# Side-chain swaps in a minibinder against phosphohistidine phosphatase

The target was a phosphohistidine phosphatase from Pseudomonadota, or possibly one domain of it: MPVSFRRLFLLRHAEAGRPPGTGDHERPLSEQGRDDAASMGVYMAQAGLLPQMALVSTATRTRSTWELVQKALPQLVPALFEGRIYESTPEAILAAIRTTAAEHESLIVVGHNPGMHRLALHLIGRADRNAFARLHSDYPPGSLAVIDFEVDAWTGITEHGGTLERFATPASQSD

The starting binder had 73 residues and three helices: MLTPEEFRREMRRYFKLMLKKLLRYLKRMGFTEEELRDMEKMWRAVYEKYKDGGKDQLEFYKSYALSDDEFDR

This is the structural model for those sequences.
């Protein structure tokens, strides 16, 4: 019988600007942030890191990050735009993850720190020591954590139940 | 609104608290003293990178330092 498996992608939005008169929710990506997001999408496609569903914060910077990533992926990925993960706690992000239907075996969340960073550390129980140390030290804009679980449904993911498969930053994804 | 000096003070305070909790946790998980020294060097370098203006990093250090999930989960 096949082993049930879930793959979680935690993507921090790429670098954002601060144009005068722009509220936080509407801050756009910087030029560097747009380049980083596009490069992350190419990296994901080349590495076979292909989510089946996306949960994206409603902020402009997370939507734009997702748009640029999606452009590079070989398939259109269904996305839900979730206000509850905008600048939210790790608990709120996890709650949103747990509402994902069981038929989606892989899920990307595009969100914000410190919530995303804290959530990753909460979920990881096994990792390469160097990758774990890098992730704990810094989670820069545009960075991706890939965490694998042996569970039948998203409601079954638990504290320290996941294996960190990789942690990629805009700087580290080059050869 | 924190002044630059207040910001540096808060960064130092919460980084130290976070580091203490993290080293204690990792020692319990079986990391060797050599491994912990190498990791601490990396973590301090990141602290130095952000100590004068990394607001998201300050919030991360503070959130970790004030969390109740230390050794009893």

The target site was largely helical. It offered nonpolar side chains such as L121, F132 and A133 alongside the polar H136 and S137, the basic R118 and R129, and the acidic loop residue D138.

Nothing was measured; all structures and effects on binding were computed predictions. Each candidate was built from the best design so far, the incumbent, and compared with it.

## Q57Y

Q57 lay in binder helix 3, its partners unknown because the starting design could not be placed reliably on the target. Tyrosine was predicted to be neutral. The larger, aromatic side chain left the placement unresolved, and the incumbent stayed.

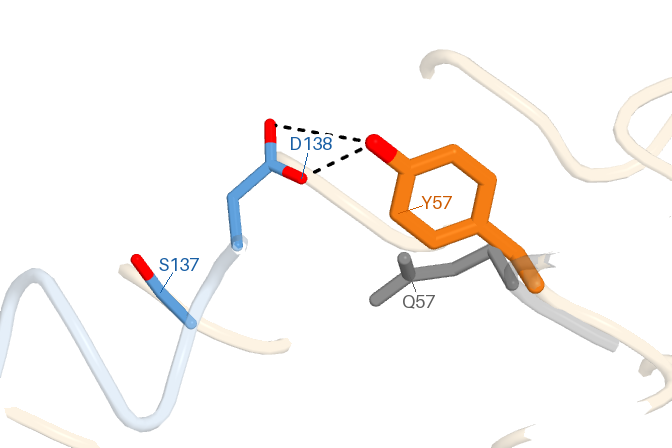
Q57Y with target S137 and D138; the old side chain is gray, the new one orange and the target residues blue. These views use one predicted model apiece and draw its polar contacts as dashes; the discussion ignores those that don't recur across predictions.

## K49E

This swap reversed the charge of K49 in helix 2, which likewise had no assignable contacts. The candidate was predicted to bind worse and was dropped. Its position remained uncertain, so no specific interaction explained the loss.

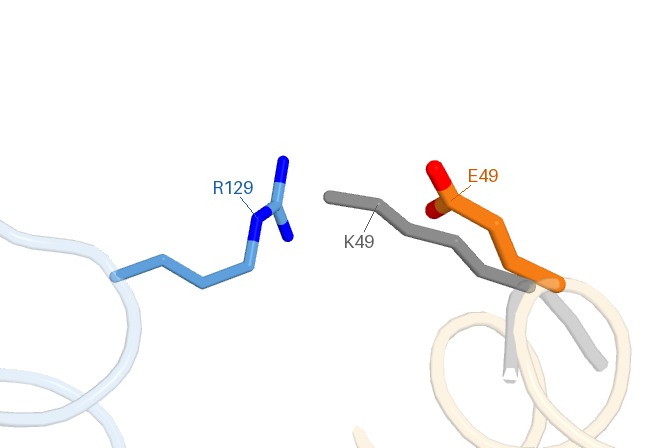
K49E with target R129, the old binder laid onto the new pose.

## Y64W

Tryptophan replaced Y64, a helix 3 residue with no established partner. The swap was predicted to impair binding, and tyrosine stayed. Extra bulk or the missing hydroxyl may have mattered, but the complex was too uncertain to tell.

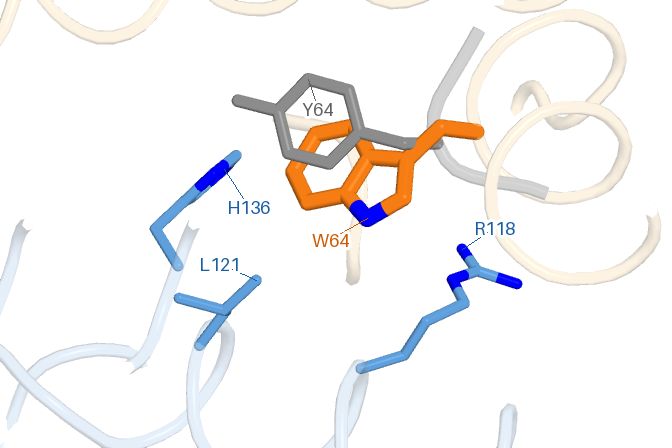
Y64W with target R118, L121 and H136.

## F60D

F60 in helix 3, its contacts also unresolved, became aspartate. This was predicted to be deleterious and was not kept. No dependable arrangement emerged, though trading a ring for a small charged group plausibly removed useful hydrophobic surface.

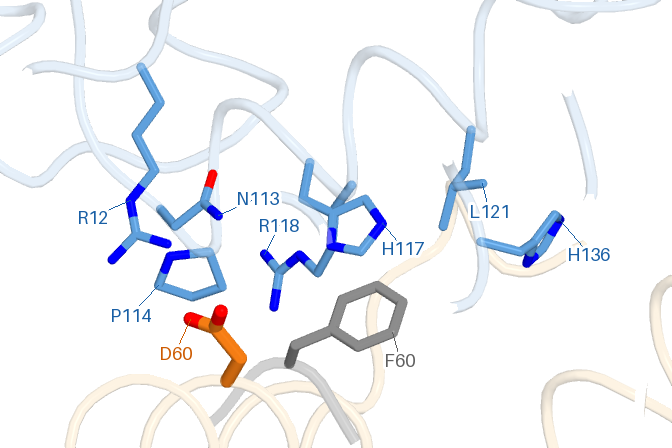
F60D with target R12, N113, P114, H117, R118, L121 and H136.

## L26F

In helix 1, phenylalanine replaced L26, whose partners were unknown. The candidate was predicted to bind better and became the incumbent. The binder now had a credible position, with F26 against target F132 and H136. A broad, flat ring probably suited these aromatic neighbors better than branched leucine.

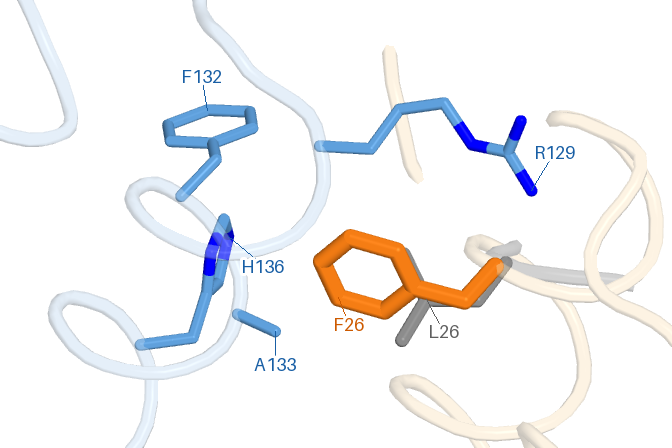
L26F with target R129, F132, A133 and H136, the old binder laid onto the new pose.

## G30I, M42W and F60Q

Three swaps came together. Loop residue G30 had no consistent target contact, M42 in helix 2 rested on target A133 and R134, and F60 lay against target H117, R118 and L121.

The combination was predicted to impair binding severely and was discarded. The placement became uncertain again. A stiffer loop, crowding at position 42 or loss of the F60 ring could each have contributed.

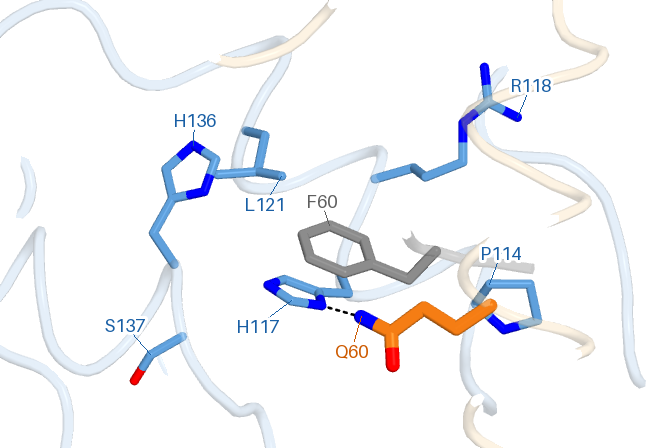
F60Q with target P114, H117, R118, L121, H136 and S137.

## F31W

F31, in the loop after helix 1, leaned on target R129. With tryptophan there, the candidate was predicted to bind worse, so phenylalanine remained. The complex lost its defined arrangement, perhaps because the double ring was too bulky.

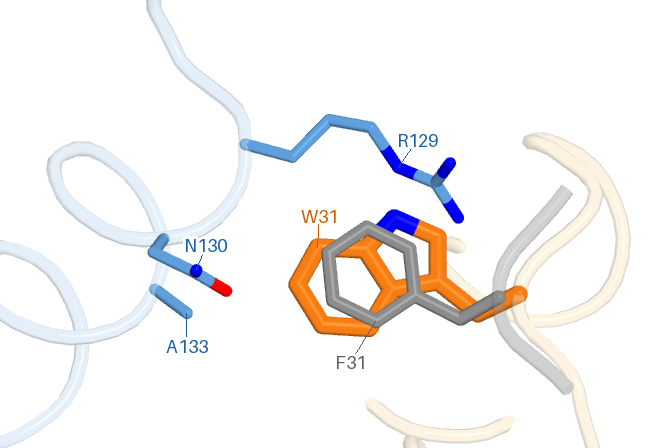
F31W with target R129, N130 and A133.

## M39F

M39 in helix 2 sat against target A133. Phenylalanine was predicted to improve binding greatly and was carried forward. F39 touched the same alanine, so no new partner explained the gain. A rigid ring may have covered that small methyl group more effectively than flexible methionine.

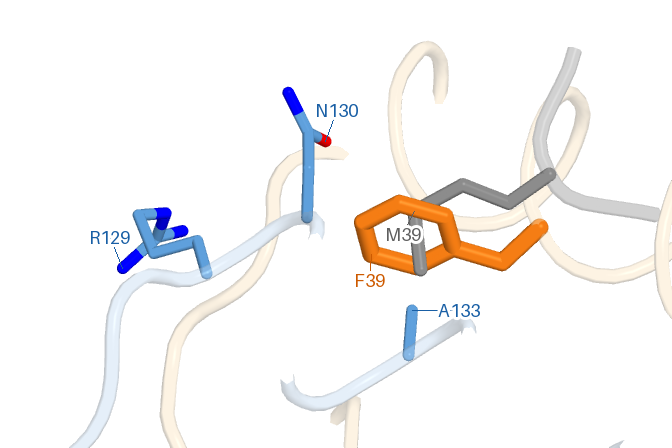
M39F with target R129, N130 and A133.

## F60G

Glycine removed the F60 side chain that covered target H117, R118 and L121. The swap was predicted to be deleterious and was rejected. The binder adopted a different position, with G60 only grazing target R63 and F81, suggesting that the ring had helped anchor helix 3.

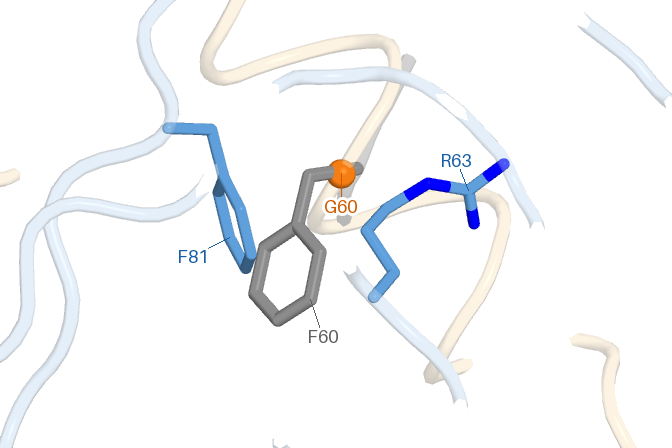
F60G with target R63 and F81, the old binder laid onto the new pose.

## F26L

F26, which contacted target F132, A133 and H136, was returned to leucine. This candidate was predicted to bind worse, and F26 stayed.

Leucine merely brushed target F132. Binder Y25 and M29 lost their packing against that residue, as did Y64 against target L121, although F39 gained target R129 and N130. The F26 ring apparently helped seat other binder residues too.

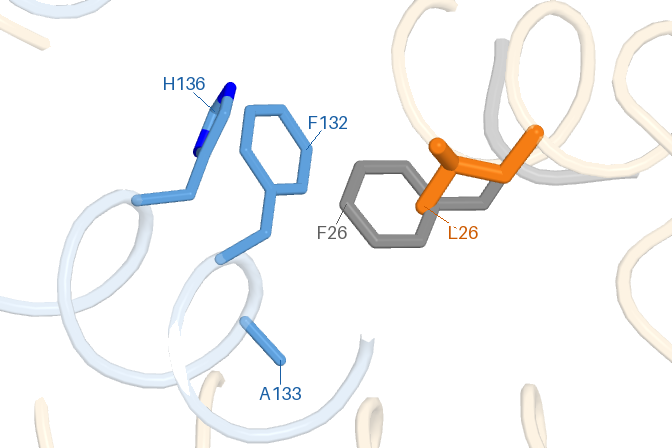
F26L with target F132, A133 and H136.

## M18Y

M18 in helix 1 made only glancing contact with target H136. Tyrosine was predicted to be beneficial and joined the incumbent. Y18 hydrogen-bonded to the backbone of target H136, while binder Y64 lost its packing on that histidine. The likely advantage was a hydroxyl donor, which methionine lacked.

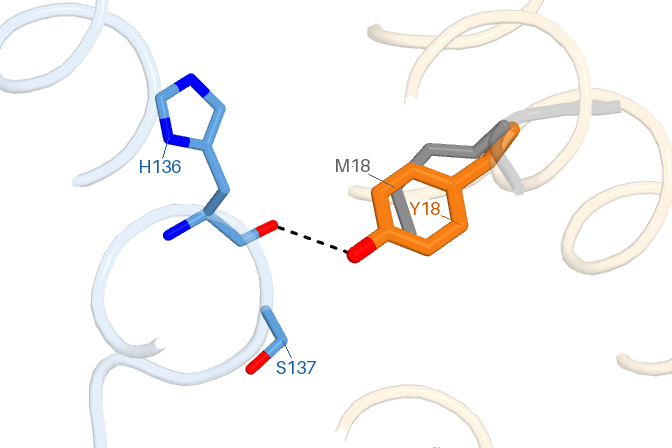
M18Y with target H136 and S137.

## S63T

S63 in helix 3 hydrogen-bonded to target R118 through both backbone and side chain. Threonine added just a methyl group, and the candidate was predicted to bind far worse. Serine was retained.

T63 only rested against the arginine, and relief of a like-charge approach between binder E70 and target E159 did not compensate. Threonine's branching may have disturbed the helix or its close fit.

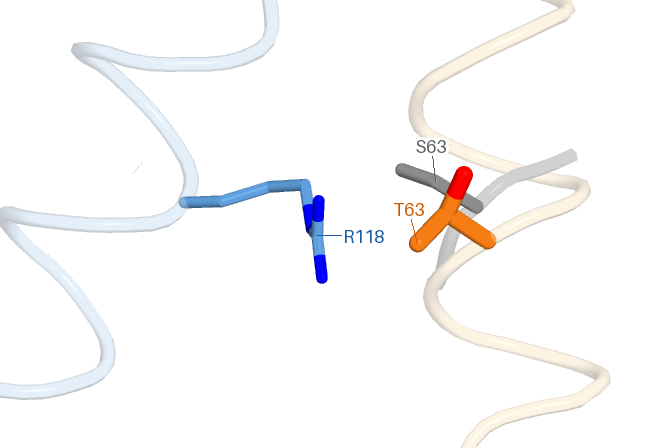
S63T with target R118.

## D72P

At the end of helix 3, D72 formed a salt bridge with target R118. Proline was predicted to impair binding and was not adopted.

P72 lay against target H160, binder S63 traded its backbone hydrogen bond to target R118 for packing, and binder E70 no longer approached target E159. Both the lost charge and proline's tendency to disrupt helices were plausible causes.

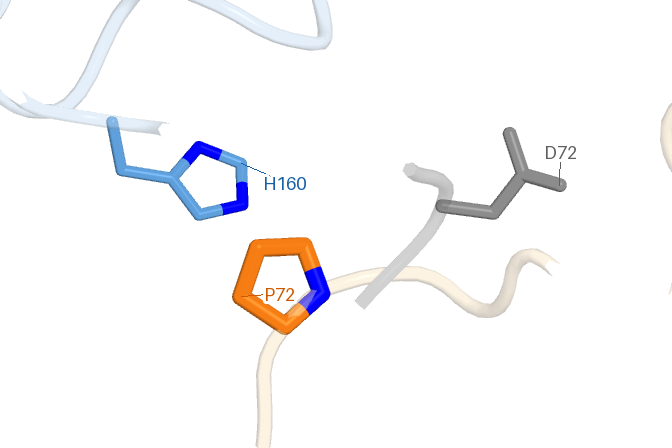
D72P with target H160, the old binder laid onto the new pose.

## L22A

L22 in helix 1 pressed against target H136. Shortening it to alanine was predicted to improve binding, giving a new incumbent.

A22 scarcely reached the histidine, but binder Y18 gained a hydrogen bond to its side chain and packed against target H136 and S137. Removing bulk probably let the tyrosine, one helical turn away, settle closer.

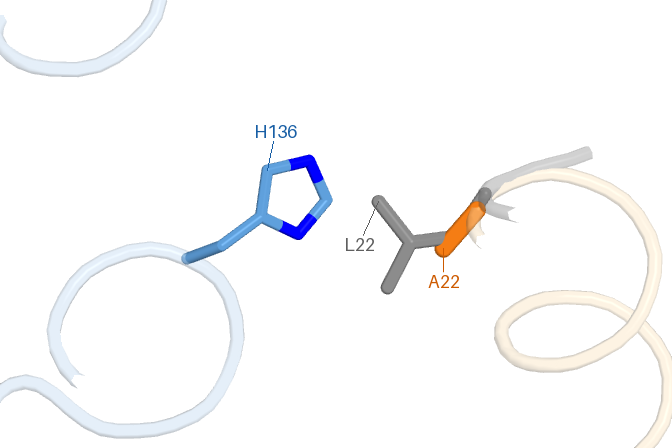
L22A with target H136.

## W43N, S67L and R73S

W43 in helix 2 hydrogen-bonded to the backbone of target A133 and touched target S137. S67 in helix 3 skimmed target R118. Terminal R73 formed a salt bridge with target E159 and both hydrogen-bonded to and lay against target H160.

Together the swaps were predicted to be beneficial, and all were kept. N43 packed against target S137 and hydrogen-bonded to it, while L67 and S73 had no lasting target contact.

Elsewhere, the binder's G30 backbone bonded to target R129, M42 reached target S137, and D56 neared the like-charged target E87. Binder Y18 and Q57 lost contacts with target S137. The interface may have settled more favorably overall, but no single swap could be credited.

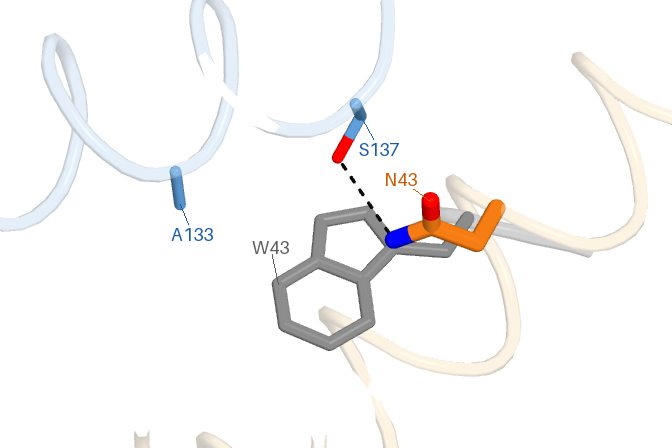
W43N with target A133 and S137.

## Y25F

Y25 in helix 1 lightly touched target F132 and H136. Removing its hydroxyl was predicted to be neutral, so the incumbent stood. F25 rested on target F132, suggesting that the hydroxyl had contributed little.

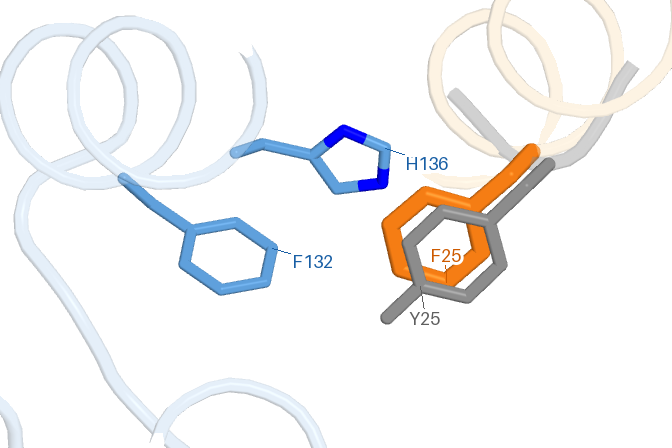
Y25F with target F132 and H136.

## The resulting design

The best design carried M18Y, L22A, L26F, M39F, W43N, S67L and R73S. It was predicted to bind far better than the start, through a confidently modelled interface.

Its sequence was: MLTPEEFRREMRRYFKLYLKKALRYFKRMGFTEEELRDFEKMNRAVYEKYKDGGKDQLEFYKSYALLDDEFDS

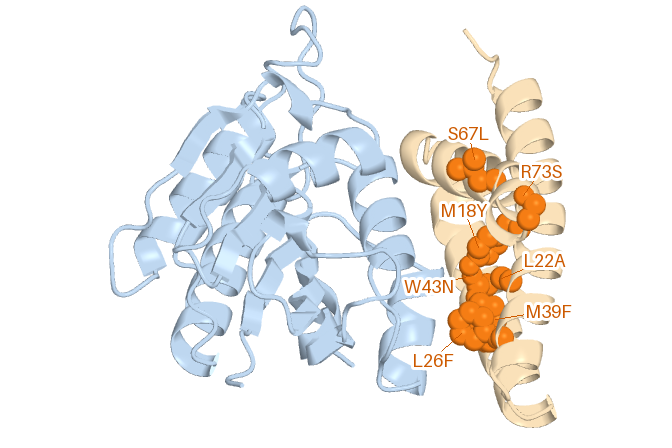
The final complex, with the target pale blue, the binder pale orange and side chains differing from the start as orange spheres.

## What this target wants from a binder

The predictions favored a phenylalanine on each binder helix: F26 against target F132, A133 and H136, F39 over target A133, and F60 on target H117, R118 and L121. They also favored a hydrogen-bonding tyrosine at binder position 18, with a small residue at 22 apparently leaving it room beside target H136.

Polar contacts accompanied this packing in the final model. Binder E35, K49 and D56 formed salt bridges with target R129, D138 and R12, respectively, while binder N43, Y50 and Y64 hydrogen-bonded to target S137, D138 and H136. Of these binder residues, only K49 and Y64 were varied alone. Near target R118, the predictions preferred serine at binder position 63, although it ended up only packing there, so its size may have mattered more than its hydrogen bonds.

The predictions argued against removing the rings at binder positions 26 and 60, enlarging 31 or 64 to tryptophan, reversing the charge at 49, and placing threonine at 63 or proline at 72.